Substitutions in a nanobody against ribosomal protein uL11

The target is uL11, a protein of the large ribosomal subunit, from a bacterium of the Terrabacteria group. The binder, a nanobody, sits across a helical surface and neighbouring loops. All structures and binding effects here are computed, and none is measured.

Target sequence: MAKNKVTRVVKLQVRAGEASPATVGKDLGPLGINLMDFCRRYNAETEGRRGFVVPAEITVYEDRSFDLVTKMPTTASLLRHAAGLQAGSPRPGHQDAGSITREALREVARTKMPDLNTTDLAQAEKIIAGTARSMGLVIKD

Starting nanobody: QLQLVESGGGLVQAGGSMRLSCAASRNIGIPEYGWHRQAPGKQRELVAKIIFKNPTYADSVKGRFTISRDNTKNTVYLQMNSLKVEDTAVYYCAAEPLRDGKEYWGQGTQVTVSS

Modelled complex:
């Protein structure tokens, strides 16, 4: 099927491997795309990344077909995992009593740099550290 | 193109120890590394996996095997202690980088545990 005109581009955060009509239907149902097909493709593509929140970018076409691109896991989910926190824990932004090493923080920063619009690792580390502190993580040397 | 190369396998007596290594040909960000094994006539099974410093083990190897990684060398290790004859298998290294989600496999290394 030739793709003709893009009608919408939608970005959605979904837990890897856990897309279902119940979890994505509110955001994707109005688009008229095949929700079960989306869930099947998303879950298959992200199965190896379970435990993370993996954003989906959905490009919708006039004929109600769509393209799916999965992105790098969110910074928050990377930090939760690096700190050993359970992925199904309380809402993001709650005070998490966990800690993360400077080394792990730097690893997250290096990996997320393409998404941060900076080529300076020190600046990337500052950005990621800010996110960690906002989540209540203690940064240890 | 990412390549994984296992080393360290061989013959070992029951009760002995062995360390497997798997070197990735390049840095791949934050991968999930895994070790799998396949004994003759059996299905390949997960032995251990690790992302960051968070390992997960199959029940059959808990307490005996330890997975670890060295990011400066792009290498993941499997320390196998208290080896049993039933640990005999071809051991495969796998890596799944978080950015692309693709699964990469090594060619495998034979581990033989004799009684």
């Amino acid at each position: 099927m030739a793709k003709n005109k893009v009608t919408r581009v939608v970005k959605l955060q979904v837990r890897a491997g856990e897309a279902s009509p119940a979890t994505v239907g509110k955001d994707l149902g109005p688009l008229g795309i095949n929700l079960m097909d989306f869930c099947r493709r998303y879950n298959a593509e992200t199965e190896g990344r379970r435990g993370f929140v993996v954003p989906a970018e959905i490009t919708v076409y006039e004929d109600r077909s769509f393209d799916l691109v999965t992105k790098m896991p969110t910074t928050a989910s990377l930090l939760r995992h690096a700190a050993g926190l359970q992925a199904g824990s309380p809402r993001p932004g709650h005070q998490d009593a966990g800690s993360i090493t400077r080394e792990a923080l730097r690893e997250v920063a290096r990996t997320k740099m393409p998404d941060l619009n900076t080529t300076d690792l020190a600046q990337a580390e500052k950005i990621i550290a800010g996110t960690a502190r906002s989540m209540g993580l203690v940064i240890k040397d | 193109q990412l390549q994984l190369v296992e080393s360290g396998g061989g013959l070992v007596q029951a009760g002995g120890s062995m360390r497997l290594s798997c070197a990735a040909s390049r840095n791949i960000g934050i991968p999930e590394y895994g070790w799998h094994r396949q004994a003759p006539g059996k299905q390949r099974e997960l032995v251990a996996k690790i992302i960051f410093k968070n390992p997960t083990y199959a029940d059959s190897v808990k307490g005996r095997f330890t997975i670890s990684r060295d990011n400066t060398k792009n290498t993941v290790y499997l320390q196998m202690n208290s080896l049993k004859v039933e640990d005999t298998a071809v051991y495969y290294c796998a890596a799944e980088p978080l950015r692309d989600g693709k699964e990469y496999w090594g060619q495998g290394t034979q581990v033989t545990v004799s009684s």

Numbering runs sequentially along each chain, without an antibody scheme. In the starting design, our first baseline, binder I30 in CDR1 and F52 in CDR2 lie against the target helices around E107 and V108. In CDR3, binder L98 rests on target loop residues R49, F52, M72 and P73, while binder R99 reaches target D115. Both chains have an F52.

The first mutant combines F52->E, N54->Q and R99->Y, and in the prediction it appears to impair binding. In the baseline, binder F52 lies against target F52, H81, A82, E107 and V108, binder N54 hydrogen-bonds to the target H81 backbone, and binder R99 forms a salt bridge with target D115. The mutant has no reliable pose. A carboxylate beside target E107 could be unfavourable, but the three effects cannot be separated.

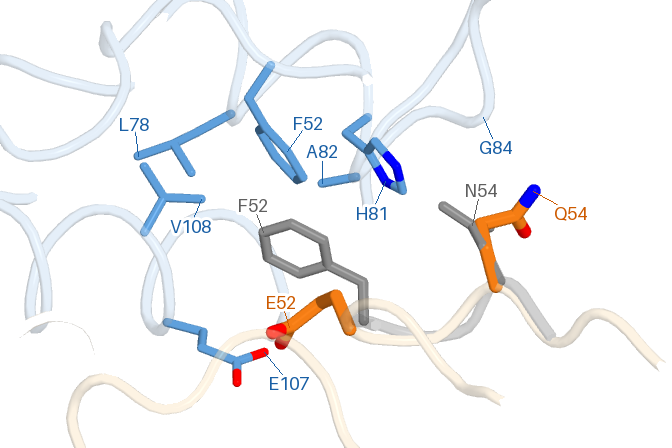
F52->E and N54->Q on the baseline pose near target H81 and E107, with old side chains gray, new ones orange and target residues blue. Throughout, dashed lines are the polar contacts of just the one model drawn; the description keeps to bonds found in a majority of the models.

The N54->W mutant has lower predicted affinity than the baseline. The small CDR2 amide bonds to the target H81 backbone, and an indole may be too bulky to take its place, though the mutant's position is uncertain.

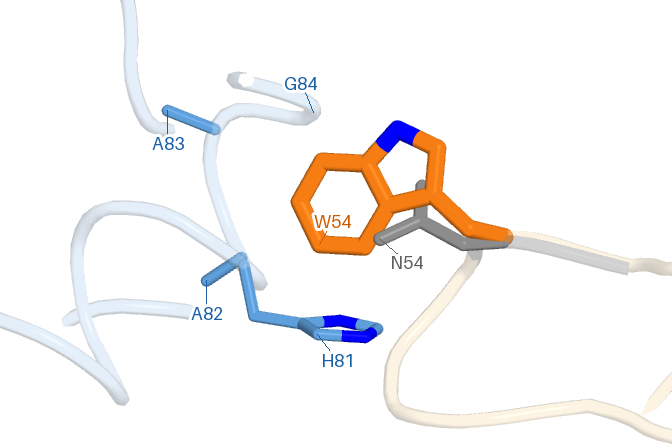
N54->W on the baseline pose, beside target H81 to G84.

Were the binder to take on I30->L, the expected result would be weaker binding. Isoleucine sits against target E107, V108 and T111, whereas leucine yields no dependable placement. Both are hydrophobic and of equal size, so shape may matter.

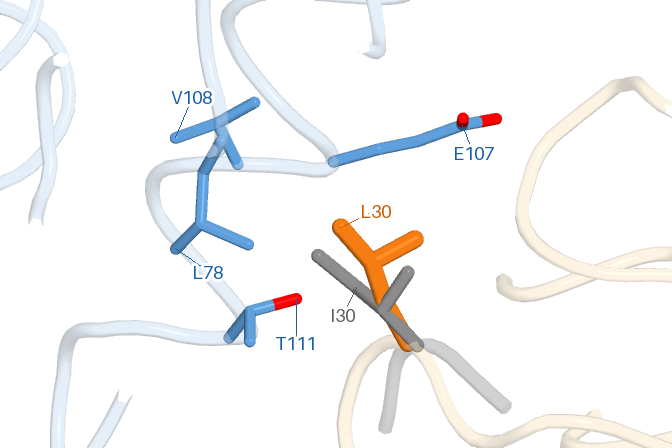
I30->L near target E107, V108 and T111.

R99->K appears to weaken the modelled binding. Arginine touches target M72, hydrogen-bonds to the T111 backbone and pairs with D115. Lysine keeps the charge but leaves the pose unsettled, suggesting that the reach and hydrogen bonding of the guanidinium count too.

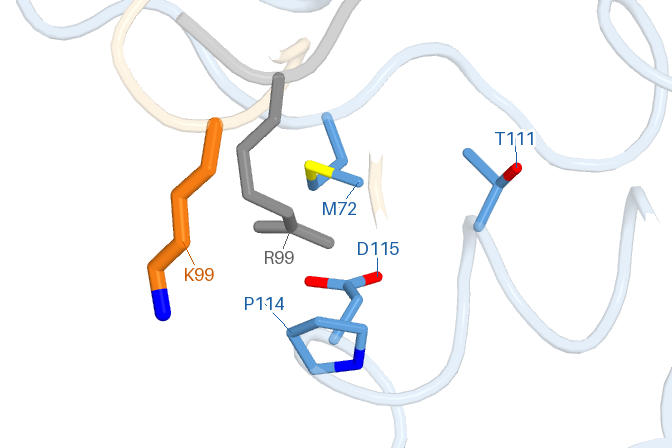
R99->K near target M72, T111 and D115.

For I30->Y, computed affinity is lower than the baseline's. A phenol ring may not fit where isoleucine meets target V108 and T111, although there is no trustworthy complex to inspect.

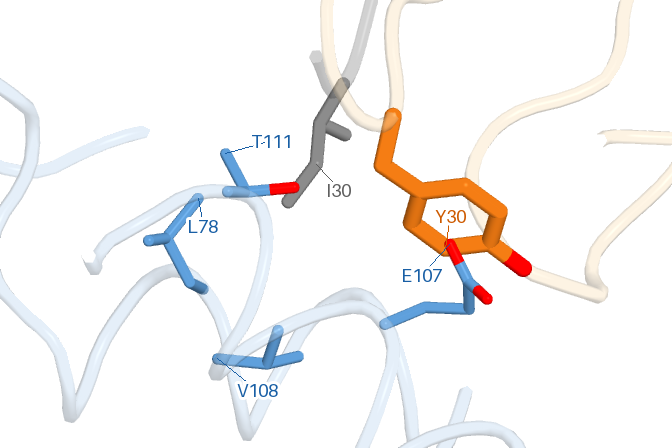
I30->Y near target L78, V108 and T111.

With I30->V, the binder would be expected to bind less well. Valine keeps the branching of isoleucine but is a carbon shorter, and it too gives an uncertain pose. It perhaps underfills the space against target E107, V108 and T111.

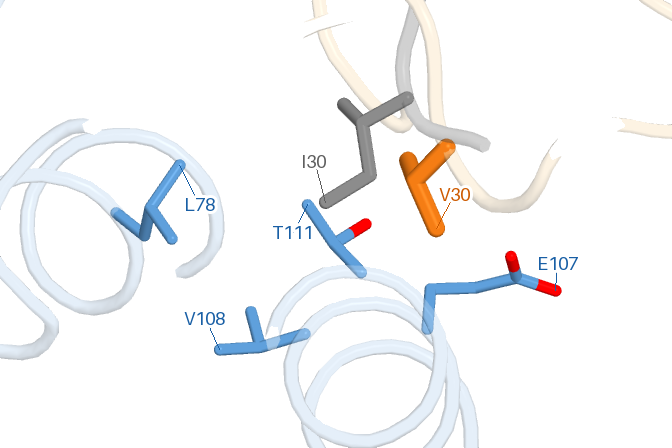
I30->V beside target E107, V108 and T111.

E96->K, in CDR3, is predicted to improve binding. Both side chains rest against target G48, but the backbone of binder R99 gains a hydrogen bond to target R49. The charge reversal may help CDR3 settle against this target loop. K96 joins the baseline.

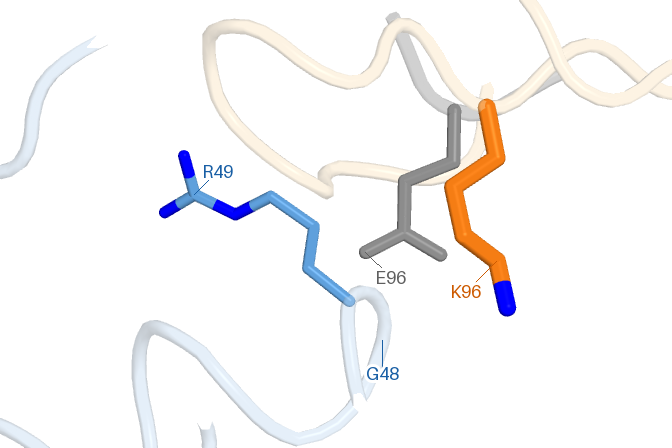
E96->K beside target G48 and R49.

Against this new baseline, I30->F has far lower predicted affinity. Isoleucine here contacts target L78 as well as E107, V108 and T111, while the mutant cannot be placed reliably. Hydrophobicity alone again seems insufficient.

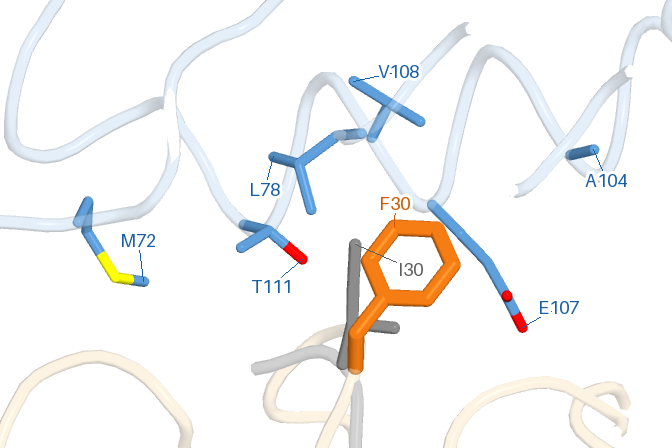
I30->F near target L78, E107, V108 and T111.

Were the binder to adopt F52->V, a large loss of binding would be expected. Its ring covers target H81, A82, E107 and V108. Valine probably cannot span that surface, and no convincing pose emerges.

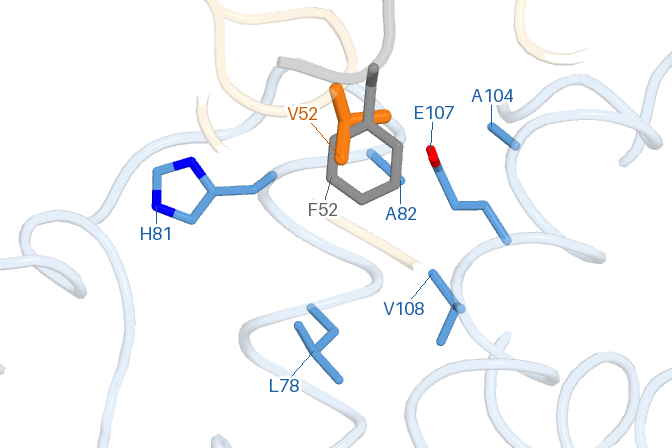
Binder F52->V near target H81, A82, E107 and V108.

I51->L, in CDR2, appears to leave predicted binding about the same. Either isomer makes a hydrophobic contact with target F52, which may explain the tolerance. The baseline keeps I51.

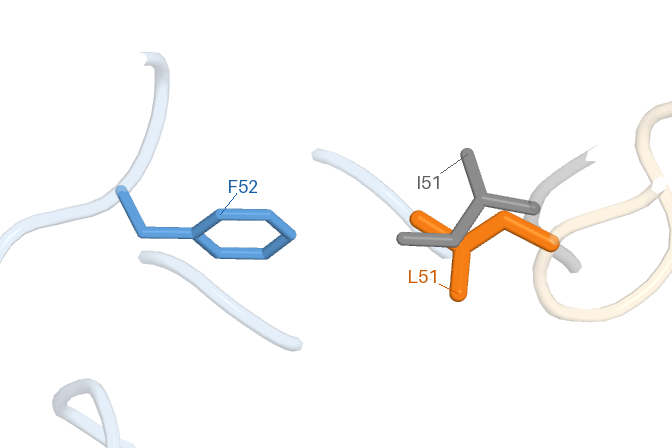
I51->L against target F52.

The P55->T mutant has computed affinity similar to the baseline's. Neither residue at this CDR2 position stays in contact with the target. The salt bridge from binder K53 to target E103 disappears, hinting that it contributes little. P55 stays.

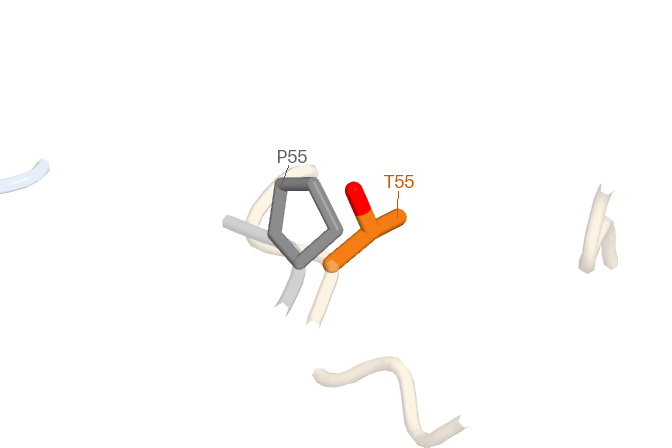
P55->T, with no target residue close enough to draw.

Taking on G29->Y, R99->S and D100->Y together would bring a large predicted loss of binding. In the baseline, binder G29 grazes target E107 and T111, binder R99 pairs with target D115, and binder R99 and D100 both make backbone hydrogen bonds to target R49. Serine cannot supply the salt bridge and the tyrosines may crowd the site, but the pose is unresolved and no single substitution can be blamed.

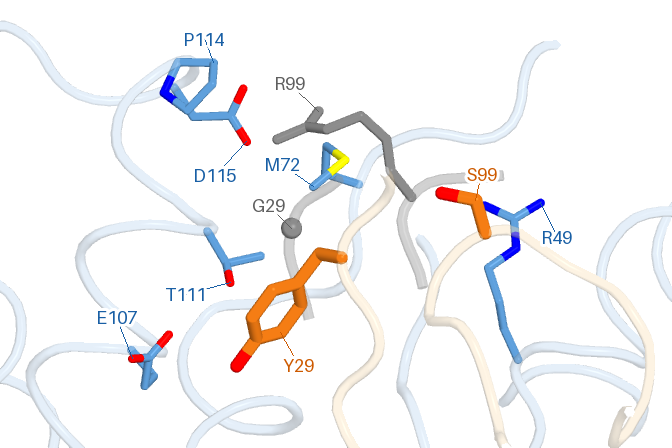
R99->S and G29->Y near target R49, E107, T111 and D115.

I30->R appears to impair modelled binding severely. It puts a long, charged side chain where isoleucine meets target L78, E107, V108 and T111. Despite the nearby glutamate, no credible pose results, consistent with a close fit to isoleucine in this baseline.

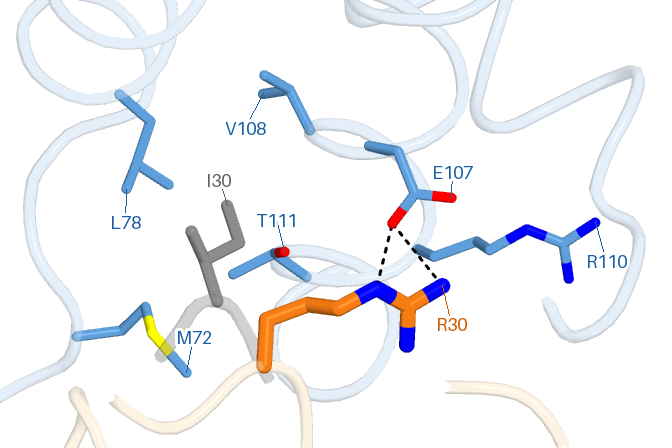
I30->R near target L78, E107 and V108.

The mutant with I51->L, K53->V and D100->T has far higher predicted affinity than the baseline. Binder L51 touches target H81 as well as F52. In CDR2, V53 trades the salt bridge for packing against target E103 and A104, while T100 in CDR3 loses the backbone hydrogen bond and only brushes target R49.

The rest of the interface also adjusts. Binder F52 gains target L78, binder N54 bonds to the target A82 backbone, and binder P31 meets target T111 as binder I30 gives up its packing. Closer seating of CDR2 on the helices is a plausible explanation. I51->L was neutral alone, so the gain presumably involves one or both of the others, or the combination. All three enter the baseline.

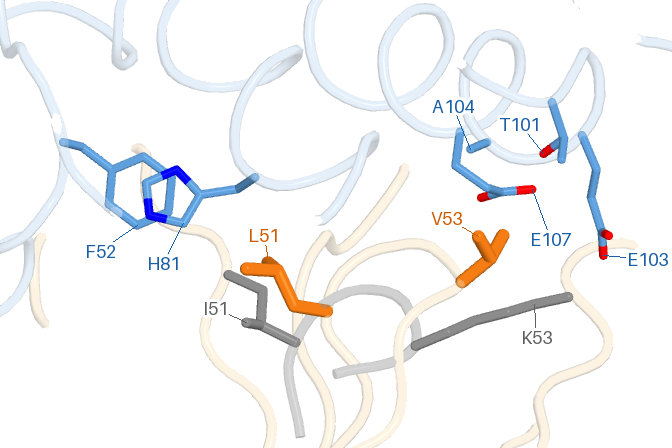
K53->V and I51->L near target F52, H81, E103 and A104.

Were the binder to take on R99->E, predicted binding would fall sharply. The backbone hydrogen bond to target R49 and the contact with target M72 survive, but the salt bridge goes, and glutamate probably repels target D115. Binder P31 also leaves target T111, while binder I30 picks up target R110.

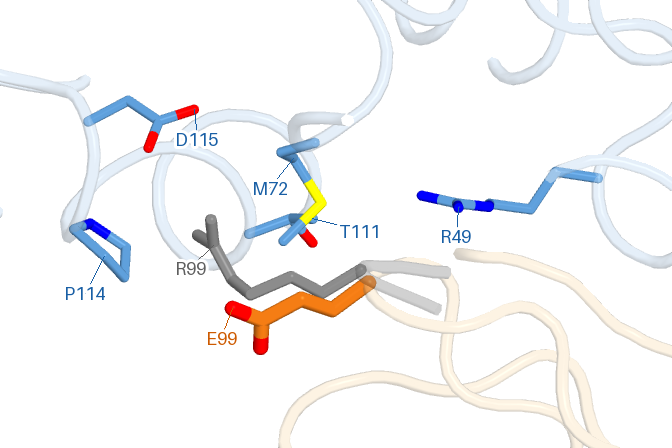
R99->E near target R49, M72 and D115.

R99->Y on its own appears to impair binding in the model. Tyrosine likewise keeps target R49 and M72 but cannot form the salt bridge. Binder P31 again loses target T111, and new packing of binder N54 on target A82 and binder K96 on target G48 seems not to compensate. The milder loss than with glutamate fits the absence of charge repulsion.

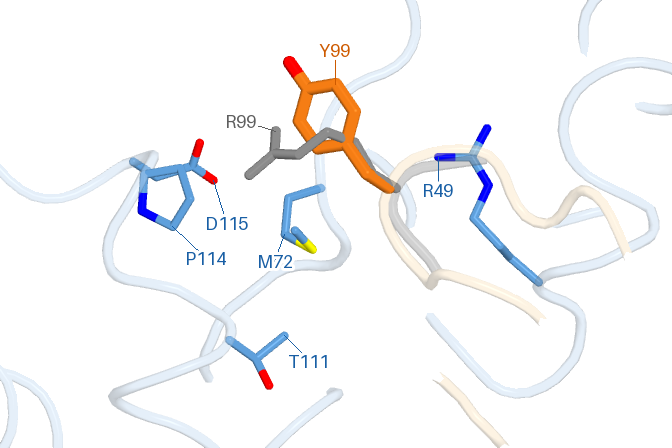
R99->Y near target R49, M72 and D115.

For G29->P, I30->L and T100->D together, computed affinity is far below the baseline's. Binder G29 makes a backbone hydrogen bond to target T111, whereas proline merely skims target R110. Binder L30 loses the faint contact isoleucine had with target T111, binder P31 comes off it too, and binder D100 only grazes target E45 and R49. Proline, rigid and lacking an amide hydrogen, may distort CDR1, but its effect is not isolated.

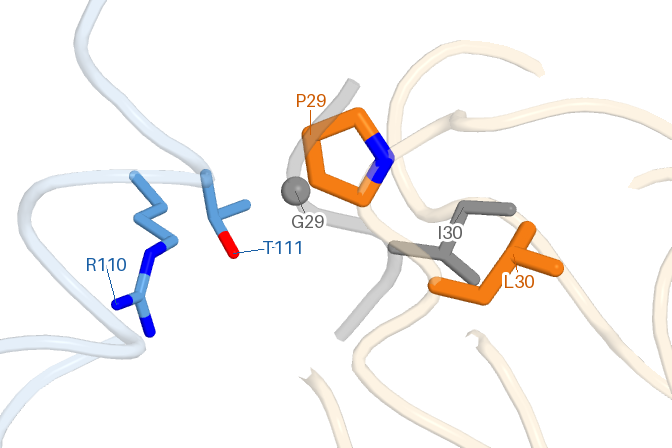
G29->P and I30->L beside target R110 and T111.

The best design overall carries I51->L, K53->V, E96->K and D100->T. It is predicted to bind far better than the start, and its interface is modelled with confidence.

Final nanobody: QLQLVESGGGLVQAGGSMRLSCAASRNIGIPEYGWHRQAPGKQRELVAKILFVNPTYADSVKGRFTISRDNTKNTVYLQMNSLKVEDTAVYYCAAKPLRTGKEYWGQGTQVTVSS

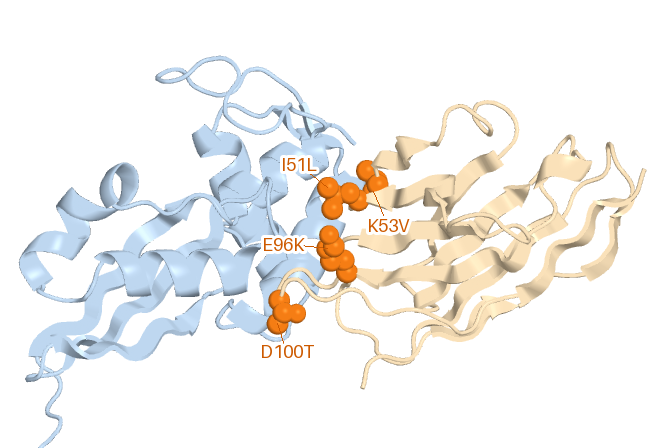
The final complex, with the target pale blue, the binder pale orange and side chains that differ from the start as orange spheres.

Against this target, the predictions favour a largely hydrophobic CDR2: a phenyl ring at binder position 52 across target L78, H81, A82, E107 and V108, aliphatic side chains at 51 and 53, and a small amide at 54 for the target backbone. In CDR3 they favour lysine at 96, which ends up bonding to the target G48 backbone, and arginine at 99 facing target D115. The best design also keeps binder L98 on target F52 and P73, binder G29 and P31 against target T111, and framework N71 bonded to target E107.

The changes they disfavour are shrinking binder F52, putting a bulky ring at 54, and replacing R99, especially with an acid. Isoleucine is also best kept at 30, where every replacement tried lowers predicted binding, although its own contact is faint in the final complex.